Reading a nanobody interface on a cupin domain, one swap at a time

The target is a ChrR-like cupin domain-containing protein from Dikarya; cupin domains are small beta-barrel folds. The binder is a nanobody, a single antibody domain that usually makes contact through three loops, CDR1, CDR2 and CDR3. Structures and binding changes alike are computed by a model; nobody has measured them. Whether any of these designs binds in reality is unknown.

Target sequence: MPKLESEFKPASSIASQASHNGTLTQRVLSHDSDTGDKTVLLAHSPGAKWGNTEDDETSTCIHEYWEECYIIEGRLYDVGKKLWFEAGSYCCRPPGMVHGPYRADEVVGCREVAWVRYPAKTV

Starting nanobody: QVQLVESGGGLVQAGGSLRLSCAASGSTSSIFGMGWYRQAPGKERELVAAIGFFLGSTYYADSVKGRFTISRDNAKNTVYLQMNSLKPEDTAVYYCAARVTGREGLYWGQGTQVTVSS

In silico complex, binder last:
């Protein structure tokens, strides 16, 4: 099913799922069940850390989908680059891009919107 | 460059309420969030509540969820911690902290004592 029609509503009215031992909350704002494409609101609690697996701040992330992120509130520390990325920062990650690992701000955490898009299947 | 002043601490009986205030002054335009920490004797300082300044997103430690509420007066550089249903284990020095763009450390207030008697 393509993404359903949806007018403005508070994101807080959308069900959330916790992962990473409760340090990551995801709200799926829209989802195409045929492609797997989704738009998600991510909330990282204060001091959350992650890499290839949850609680793993030593290994980098890699995935086979396109990911665009915009940081809405707080900040993320990229451990490999030794840089903070603050609210207002944007990234575009093609499939196979090596990135992270990350930590969220120790007081504010981090909130970001992410757009996930899967490449078309090749035959 | 940011100064934080806490107030509102004191002695209260178990089940009672207190409201802490933290007023920020100085270069406050670069603050992107504030939080309340607490430290009981012999324990490490722990984050109990935080609020982000852009979305107003809040965080609460599990031990205070449903009892404590952090809020911000947008017209003032002040955050509040409403503490309800207080327990003896909430006894601690409570510190306000601010997070500032471009700074790695925190700005800290002087702390305010909260004592909950049984």
């Amino acid at each position: 099913m393509p993404k359903l029609e949806s007018e403005f509503k508070p994101a807080s009215s959308i069900a959330s799922q916790a992962s990473h031992n409760g340090t990551l909350t995801q709200r799926v704002l829209s989802h195409d069940s045929d492609t797997g494409d989704k738009t998600v609101l991510l909330a990282h609690s204060p001091g959350a850390k992650w890499g290839n697996t949850e609680d793993d701040e030593t290994s980098t992330c890699i995935h086979e989908y396109w990911e665009e992120c915009y940081i809405i509130e707080g900040r993320l520390y990229d451990v490999g680059k030794k840089l903070w990325f603050e609210a207002g920062s944007y990234c575009c990650r093609p499939p196979g891009m090596v990135h992270g690992p990350y930590r969220a701000d120790e007081v504010v955490g981090c909130r970001e919107v992410a757009w996930v898009r899967y490449p078309a299947k090749t035959v | 460059q940011v100064q934080l002043v806490e107030s509102g601490g004191g002695l209260v009986q178990a089940g009672g309420s207190l409201r802490l205030s933290c007023a920020a002054s100085g270069s406050t335009s670069s603050i992107f969030g504030m939080g309340w920490y607490r430290q009981a004797p012999g324990k490490e300082r722990e984050l109990v509540a935080a609020i982000g300044f852009f979305l107003g997103s809040t965080y609460y430690a599990d031990s205070v969820k449903g009892r404590f509420t952090i809020s911000r007066d947008n017209a003032k550089n002040t955050v509040y911690l409403q503490m309800n249903s207080l327990k003896p284990e909430d006894t601690a020095v409570y510190y306000c902290a601010a997070r500032v763009t471009g700074r790695e450390g925190l700005y800290w207030g002087q702390g305010t004592q909260v004592t909950v008697s049984s």

Numbering runs sequentially along each chain as shown, so the nanobody numbers do not follow an antibody scheme.

Start with the site. On the target, strand residues I72, E73, R75, W84, E86, D105 and R111 sit beside loop residues P46, G74, A87, E106, V107 and V108. It is a mixed surface: acids and bases close together, with a greasy patch around V107. In the starting model, the binder's CDR2 lies along target E73, where F54, L55 and G56 each make a backbone hydrogen bond. Binder R99, in CDR3, forms a salt bridge with target D105, and binder F32, in CDR1, packs against G74, R75, D105 and V108. Each step below makes one swap in the current best design, which we call the baseline. Before reading on in each step, try to guess the outcome.

Step 1. The swap is G35M, in CDR1. Glycine has no side chain, and binder G35 makes only marginal contact with target V107. Affinity after G35M stands, by prediction, far below that of the baseline, which stays as it is. The model finds no placement it trusts, so there are no new contacts to read. A likely reason is size: methionine puts a long side chain where there was none.

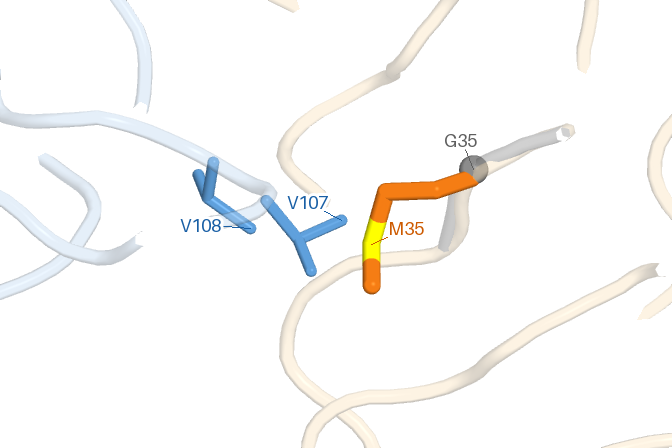
Close-up of G35M laid onto the earlier design's pose, with the old side chain in gray, the new one in orange and target residues V107 and V108 in blue. Here and below, any dashes link polar atoms that lie close in one sampled model; only those that persist from model to model count as bonds in the text.

Step 2. The swap is S57Q, in CDR2. Binder S57 hydrogen-bonds to target E73 and R111 and also packs against R111. Introduce S57Q and what you get is a large predicted decline in binding, so the baseline is kept. No reliable pose comes back. Glutamine is still polar and can still hydrogen-bond, so the extra length is the likelier problem, perhaps because serine's short reach suits this spot.

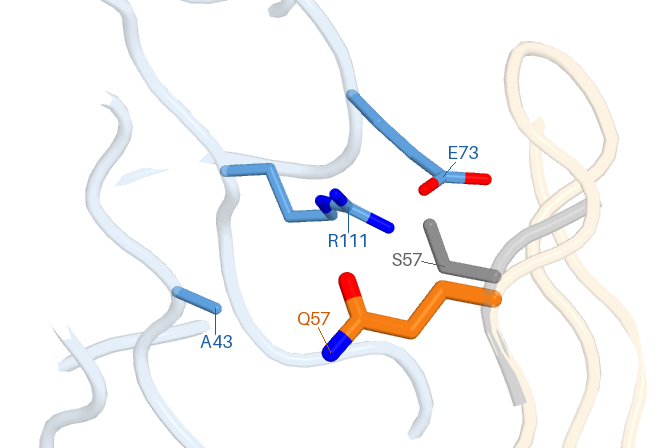
Close-up of S57Q, showing target residues A43, E73 and R111.

Step 3. The swap is G52L, also in CDR2. Binder G52 only grazes target E73 and V108. It is G52L whose consequences we weigh here: binding is predicted to worsen greatly, and the baseline does not change. The model cannot settle on a pose. As with G35, a bulky side chain replaces none at all, and crowding is the plain inference.

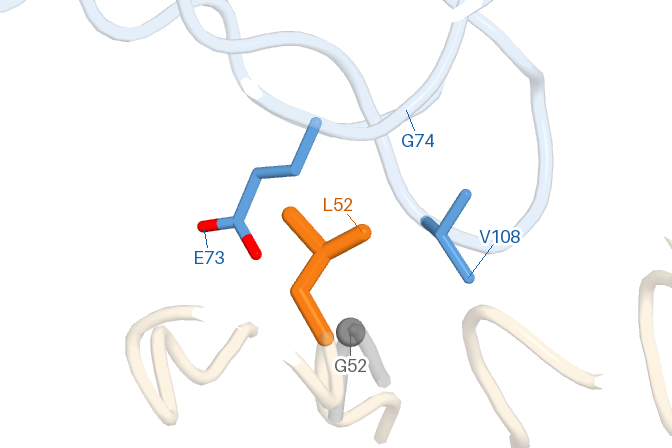
Close-up of G52L, showing target residues E73, G74 and V108.

Step 4. The swap is L55N, in CDR2. Binder L55 packs against target I72, E73 and R111, and its backbone hydrogen-bonds to E73. Affinity after L55N stands far below that of the baseline, again as a prediction, and the baseline carries on. There is no dependable pose to inspect. Asparagine is polar and smaller than leucine, so it probably gives up hydrophobic contact, notably with I72.

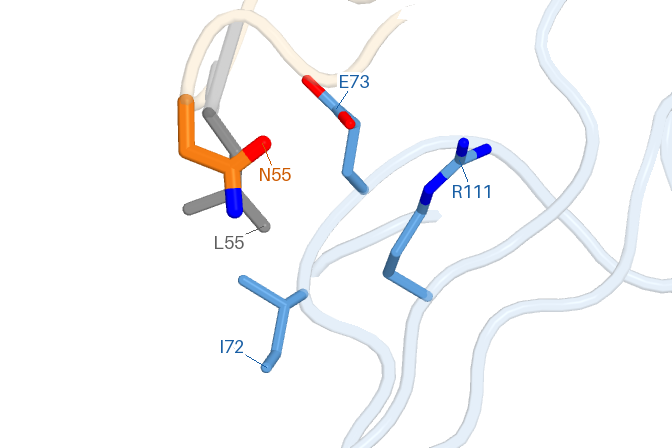
Close-up of L55N laid onto the earlier design's pose, showing target residues I72, E73 and R111.

Step 5. The swap is S57R, a return to the serine that bonds to target E73 and R111. Introduce S57R and what you get is a steep decline in predicted binding; the baseline stands. The interface is not modelled with confidence. Arginine could attract E73, but it is large and carries the same charge as target R111, and either feature may count against it.

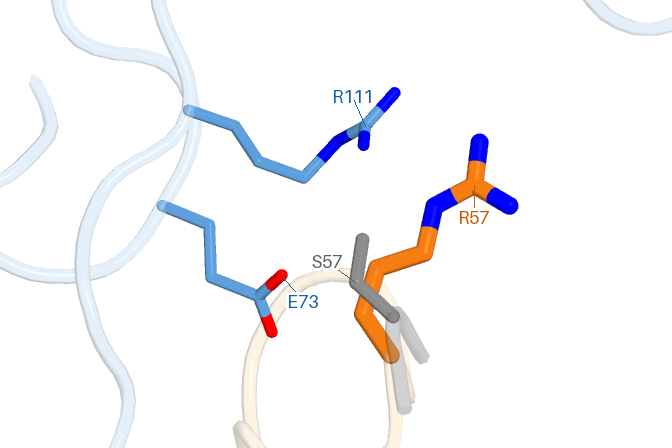
Close-up of S57R, showing target residues E73 and R111.

Step 6. The swap is G56Y, in CDR2. Binder G56 touches the target through its backbone, which hydrogen-bonds to E73. It is G56Y that we test here: binding is predicted to hold about level, so the swap is not carried forward. Y56 keeps the backbone bond to E73, while binder T101, over in CDR3, loses its packing on target E86. The likely lesson is that this contact depends on the backbone, which both residues supply, and that the large ring neither helps nor hurts much.

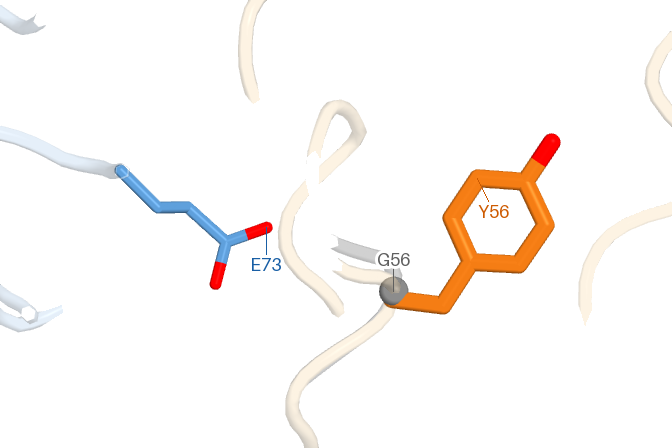
Close-up of G56Y, showing target residue E73.

Step 7. The swap is S57D, at the same serine once more, with its hydrogen bonds to target E73 and R111. Affinity after S57D is predicted to stand far below that of the baseline, which remains in place. The model offers no pose worth reading. Aspartate is close to serine in size, so charge is the natural suspect: it could suit R111, but it would sit near the like-charged E73.

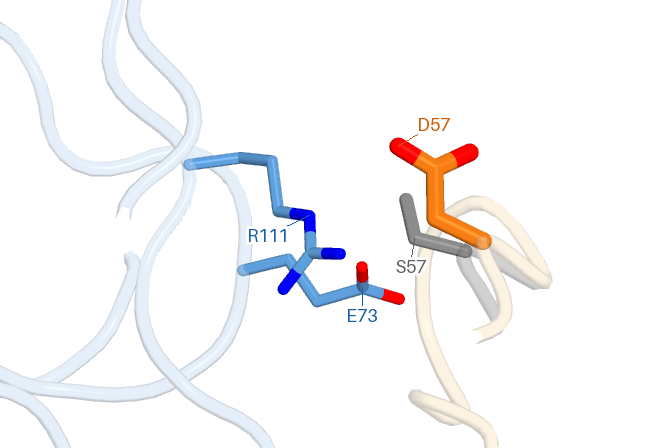
Close-up of S57D laid onto the earlier design's pose, showing target residues E73 and R111.

Step 8. The swap is Y59T, towards the end of CDR2. Binder Y59 packs against target S45 and P46. Introduce Y59T and what you get is a predicted decline in binding, plain but not among the largest, and the baseline is kept. T59 still packs on P46 but loses S45. Elsewhere, binder Y37 lets go of target V107 while binder R99 picks it up. Threonine is smaller and has no aromatic ring, which probably leaves less surface against the target.

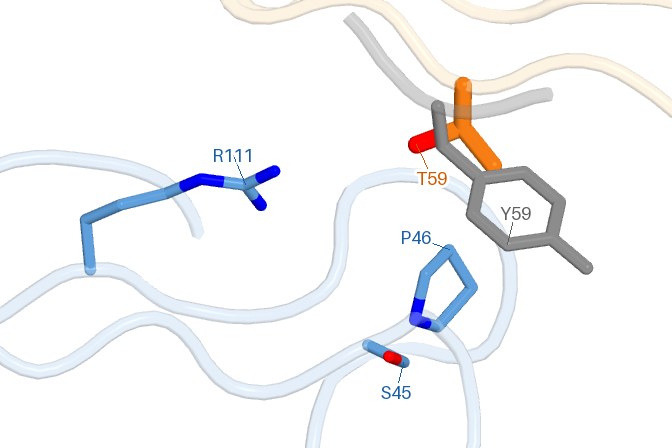
Close-up of Y59T, showing target residues S45, P46 and R111.

Step 9. The swap is A50S, at the start of CDR2. Binder A50 packs against target V107. It is A50S whose effect we follow here: binding is predicted to improve, and S50 joins the baseline. The new serine keeps the packing on V107 and adds a side-chain hydrogen bond to that residue's backbone. Serine is only slightly larger than alanine, so the likely gain is a polar contact at little cost in space.

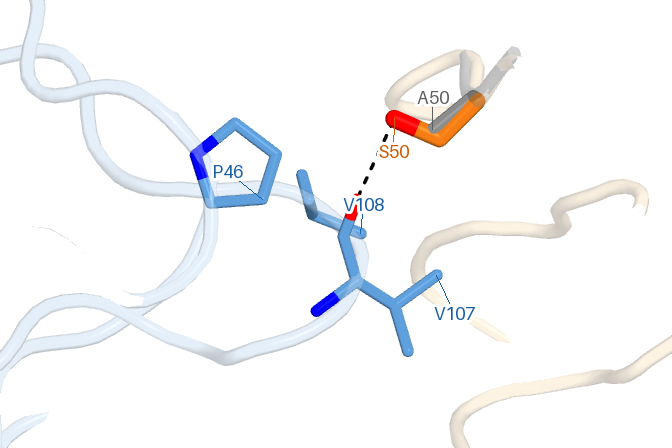
Close-up of A50S, showing target residues P46, V107 and V108.

Step 10. The swap is R99E, in CDR3. Binder R99 forms a salt bridge with target D105 and packs on D105 and R75, although R75 carries the same charge. Affinity after R99E stands far below that of the baseline, the model predicts, and the baseline is unchanged. The charges trade roles: E99 now pairs with R75 but sits near the like-charged D105, and it packs on D105 and V107. Binder E104 also loses its hydrogen bond to target W84. One salt bridge replaces another, so the repulsion from D105 and the lost bond are the likelier costs.

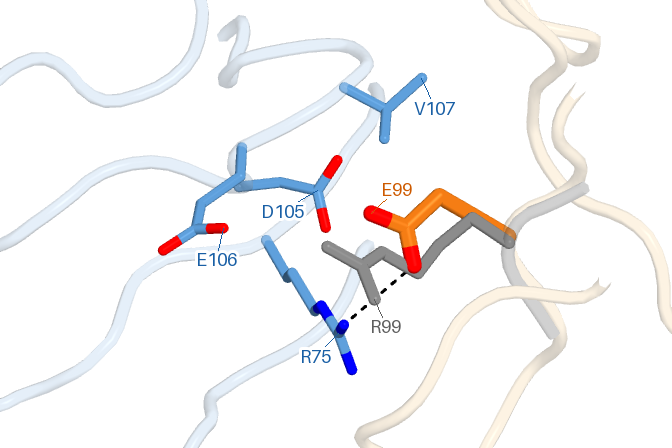
Close-up of R99E, showing target residues R75, D105, E106 and V107.

Step 11. The swap is G52Y, back at the CDR2 glycine that grazes target E73 and V108. Introduce G52Y and what you get is a severe predicted loss of binding; the baseline holds its place. No credible pose emerges. Tyrosine differs from the leucine of step 3 in being aromatic and having a polar group, yet the result is similar, which suggests that bulk itself is the difficulty.

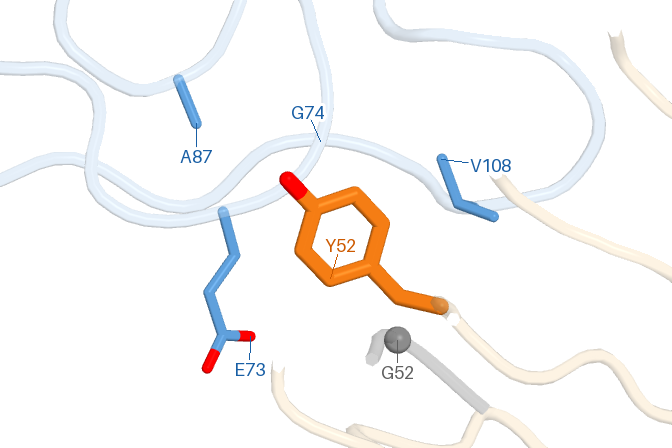
Close-up of G52Y, showing target residues E73, G74, A87 and V108.

Step 12. The swap is S57P, a fourth replacement for the serine that bonds to target E73 and R111. It is S57P under test here: binding is predicted to worsen, though by less than with Q, R or D, and the baseline stays. P57 packs on E73 and R111, but its side chain cannot hydrogen-bond. Nearby, binder F53 gains a backbone hydrogen bond to E73, G56 loses its own, and L55 no longer packs on E73 or R111. Losing serine's polar contacts, along with these neighbouring ones, plausibly accounts for the drop.

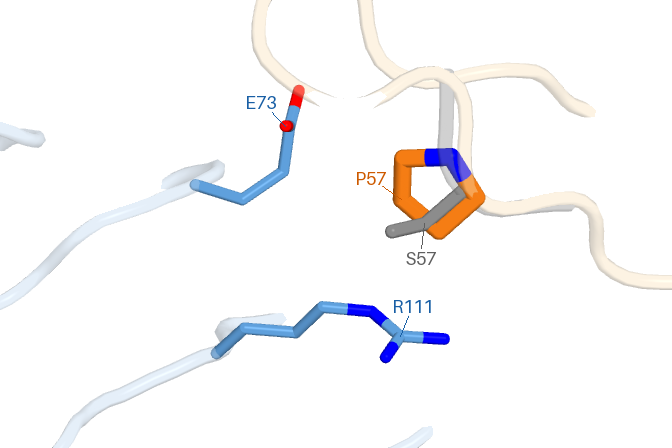
Close-up of S57P, showing target residues E73 and R111.

Step 13. The swap is F54I, in CDR2. Binder F54 packs against target I72 and E73, with a backbone hydrogen bond to E73. Affinity after F54I is predicted to stand above that of the baseline, so I54 is carried forward beside S50. I54 keeps the backbone bond and the packing on E73 but drops I72. That is a shorter list of contacts, so the contacts do not explain the gain.

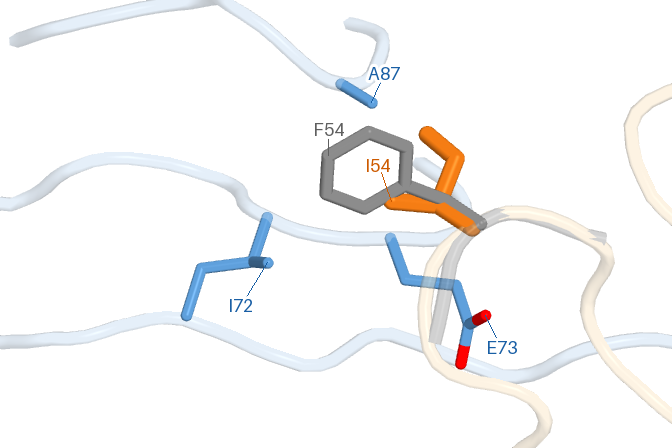
Close-up of F54I, showing target residues I72, E73 and A87.

Step 14. The swap is M34A, in CDR1. Binder M34 has only slight contact with target V107. Introduce M34A and what you get is no real shift in predicted binding, and the baseline keeps its methionine. A34 sits at the edge of V107 and V108, while binder F32 loses its packing on target D105. With so little contact at position 34 to begin with, trimming the side chain probably has little to remove.

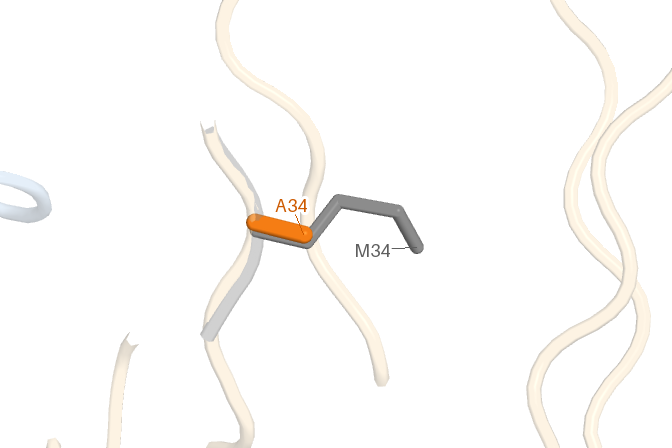
Close-up of M34A, with no target residue close enough to be drawn.

Step 15. The swap is L106S, late in CDR3. Binder L106 packs against target V107. It is L106S we examine here: binding is predicted to improve, and S106 enters the baseline with S50 and I54. S106 itself hardly meets V107. Around it, binder R99 now packs on V107 and V108 instead of R75 and D105, E104 gains a backbone hydrogen bond to R75, and Y59 loses S45. The benefit may therefore come from the neighbours in CDR3 rather than from the serine's own contacts.

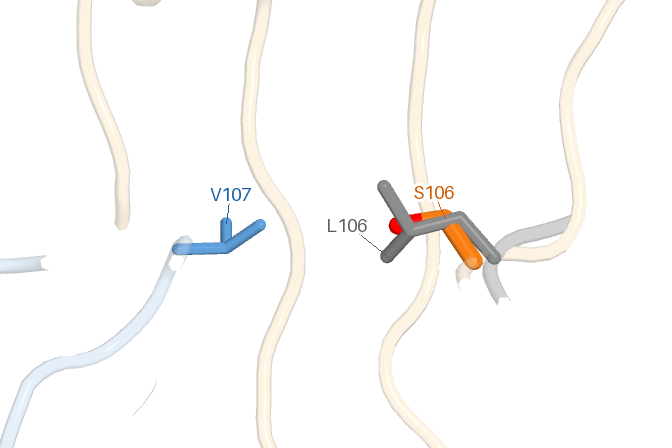
Close-up of L106S, showing target residue V107.

Step 16. The swap is S50M, at the position changed in step 9. Binder S50 packs on target V107 and hydrogen-bonds to its backbone. Affinity after S50M stands far below that of the baseline, by the model's estimate, so S50 stays. M50 packs on both V107 and V108, but the side-chain hydrogen bond is gone, and binder F53 loses its backbone bond to E73. More greasy contact evidently does not make up for this; the lost polar contact and the added bulk are both likely causes.

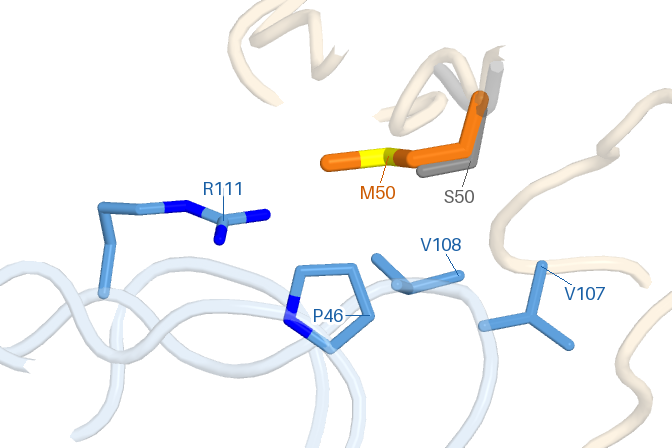
Close-up of S50M, showing target residues P46, V107, V108 and R111.

The best design overall is thus the start plus A50S/F54I/L106S, and its predicted binding is far better than that of the start.

Final nanobody: QVQLVESGGGLVQAGGSLRLSCAASGSTSSIFGMGWYRQAPGKERELVASIGFILGSTYYADSVKGRFTISRDNAKNTVYLQMNSLKPEDTAVYYCAARVTGREGSYWGQGTQVTVSS

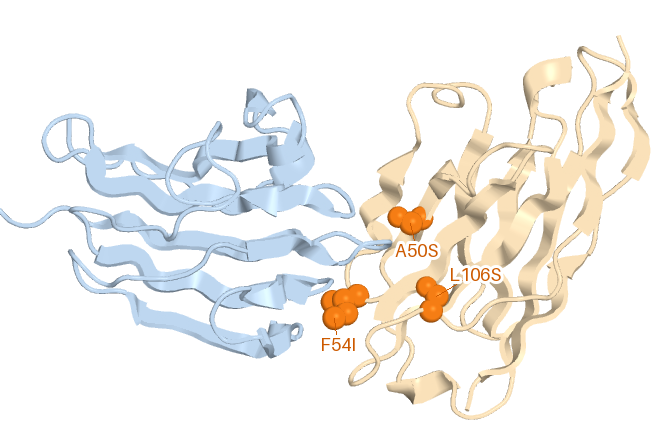
The whole final complex, with the target in pale blue, the binder in pale orange and the side chains that differ from the start as orange spheres.

What does this target want from a binder? The predictions favor a CDR2 that fits closely along target E73. Position 57 does best with serine, small, uncharged and able to hydrogen-bond to E73 and R111; all four replacements lose. Position 55 favors a greasy leucine over polar asparagine. Position 54 prefers isoleucine to phenylalanine, for reasons the contacts leave open. Position 59 favors tyrosine's broad ring over threonine.

Near target V107, position 50 wants something small and polar: serine beats both alanine and methionine. In CDR3, position 99 wants a positive charge facing D105, and position 106 does better with serine than leucine, perhaps through its neighbours.

What to avoid is bulk at binder glycines 35 and 52, and negative charge at 57 or 99, close to the target's own acids. Glycine is not sacred everywhere, though: position 56 accepts tyrosine at no clear cost, and position 34 seems similarly indifferent to losing its methionine. Most positions saw only one or two replacements, so treat these as leanings of a model, to be tested at the bench.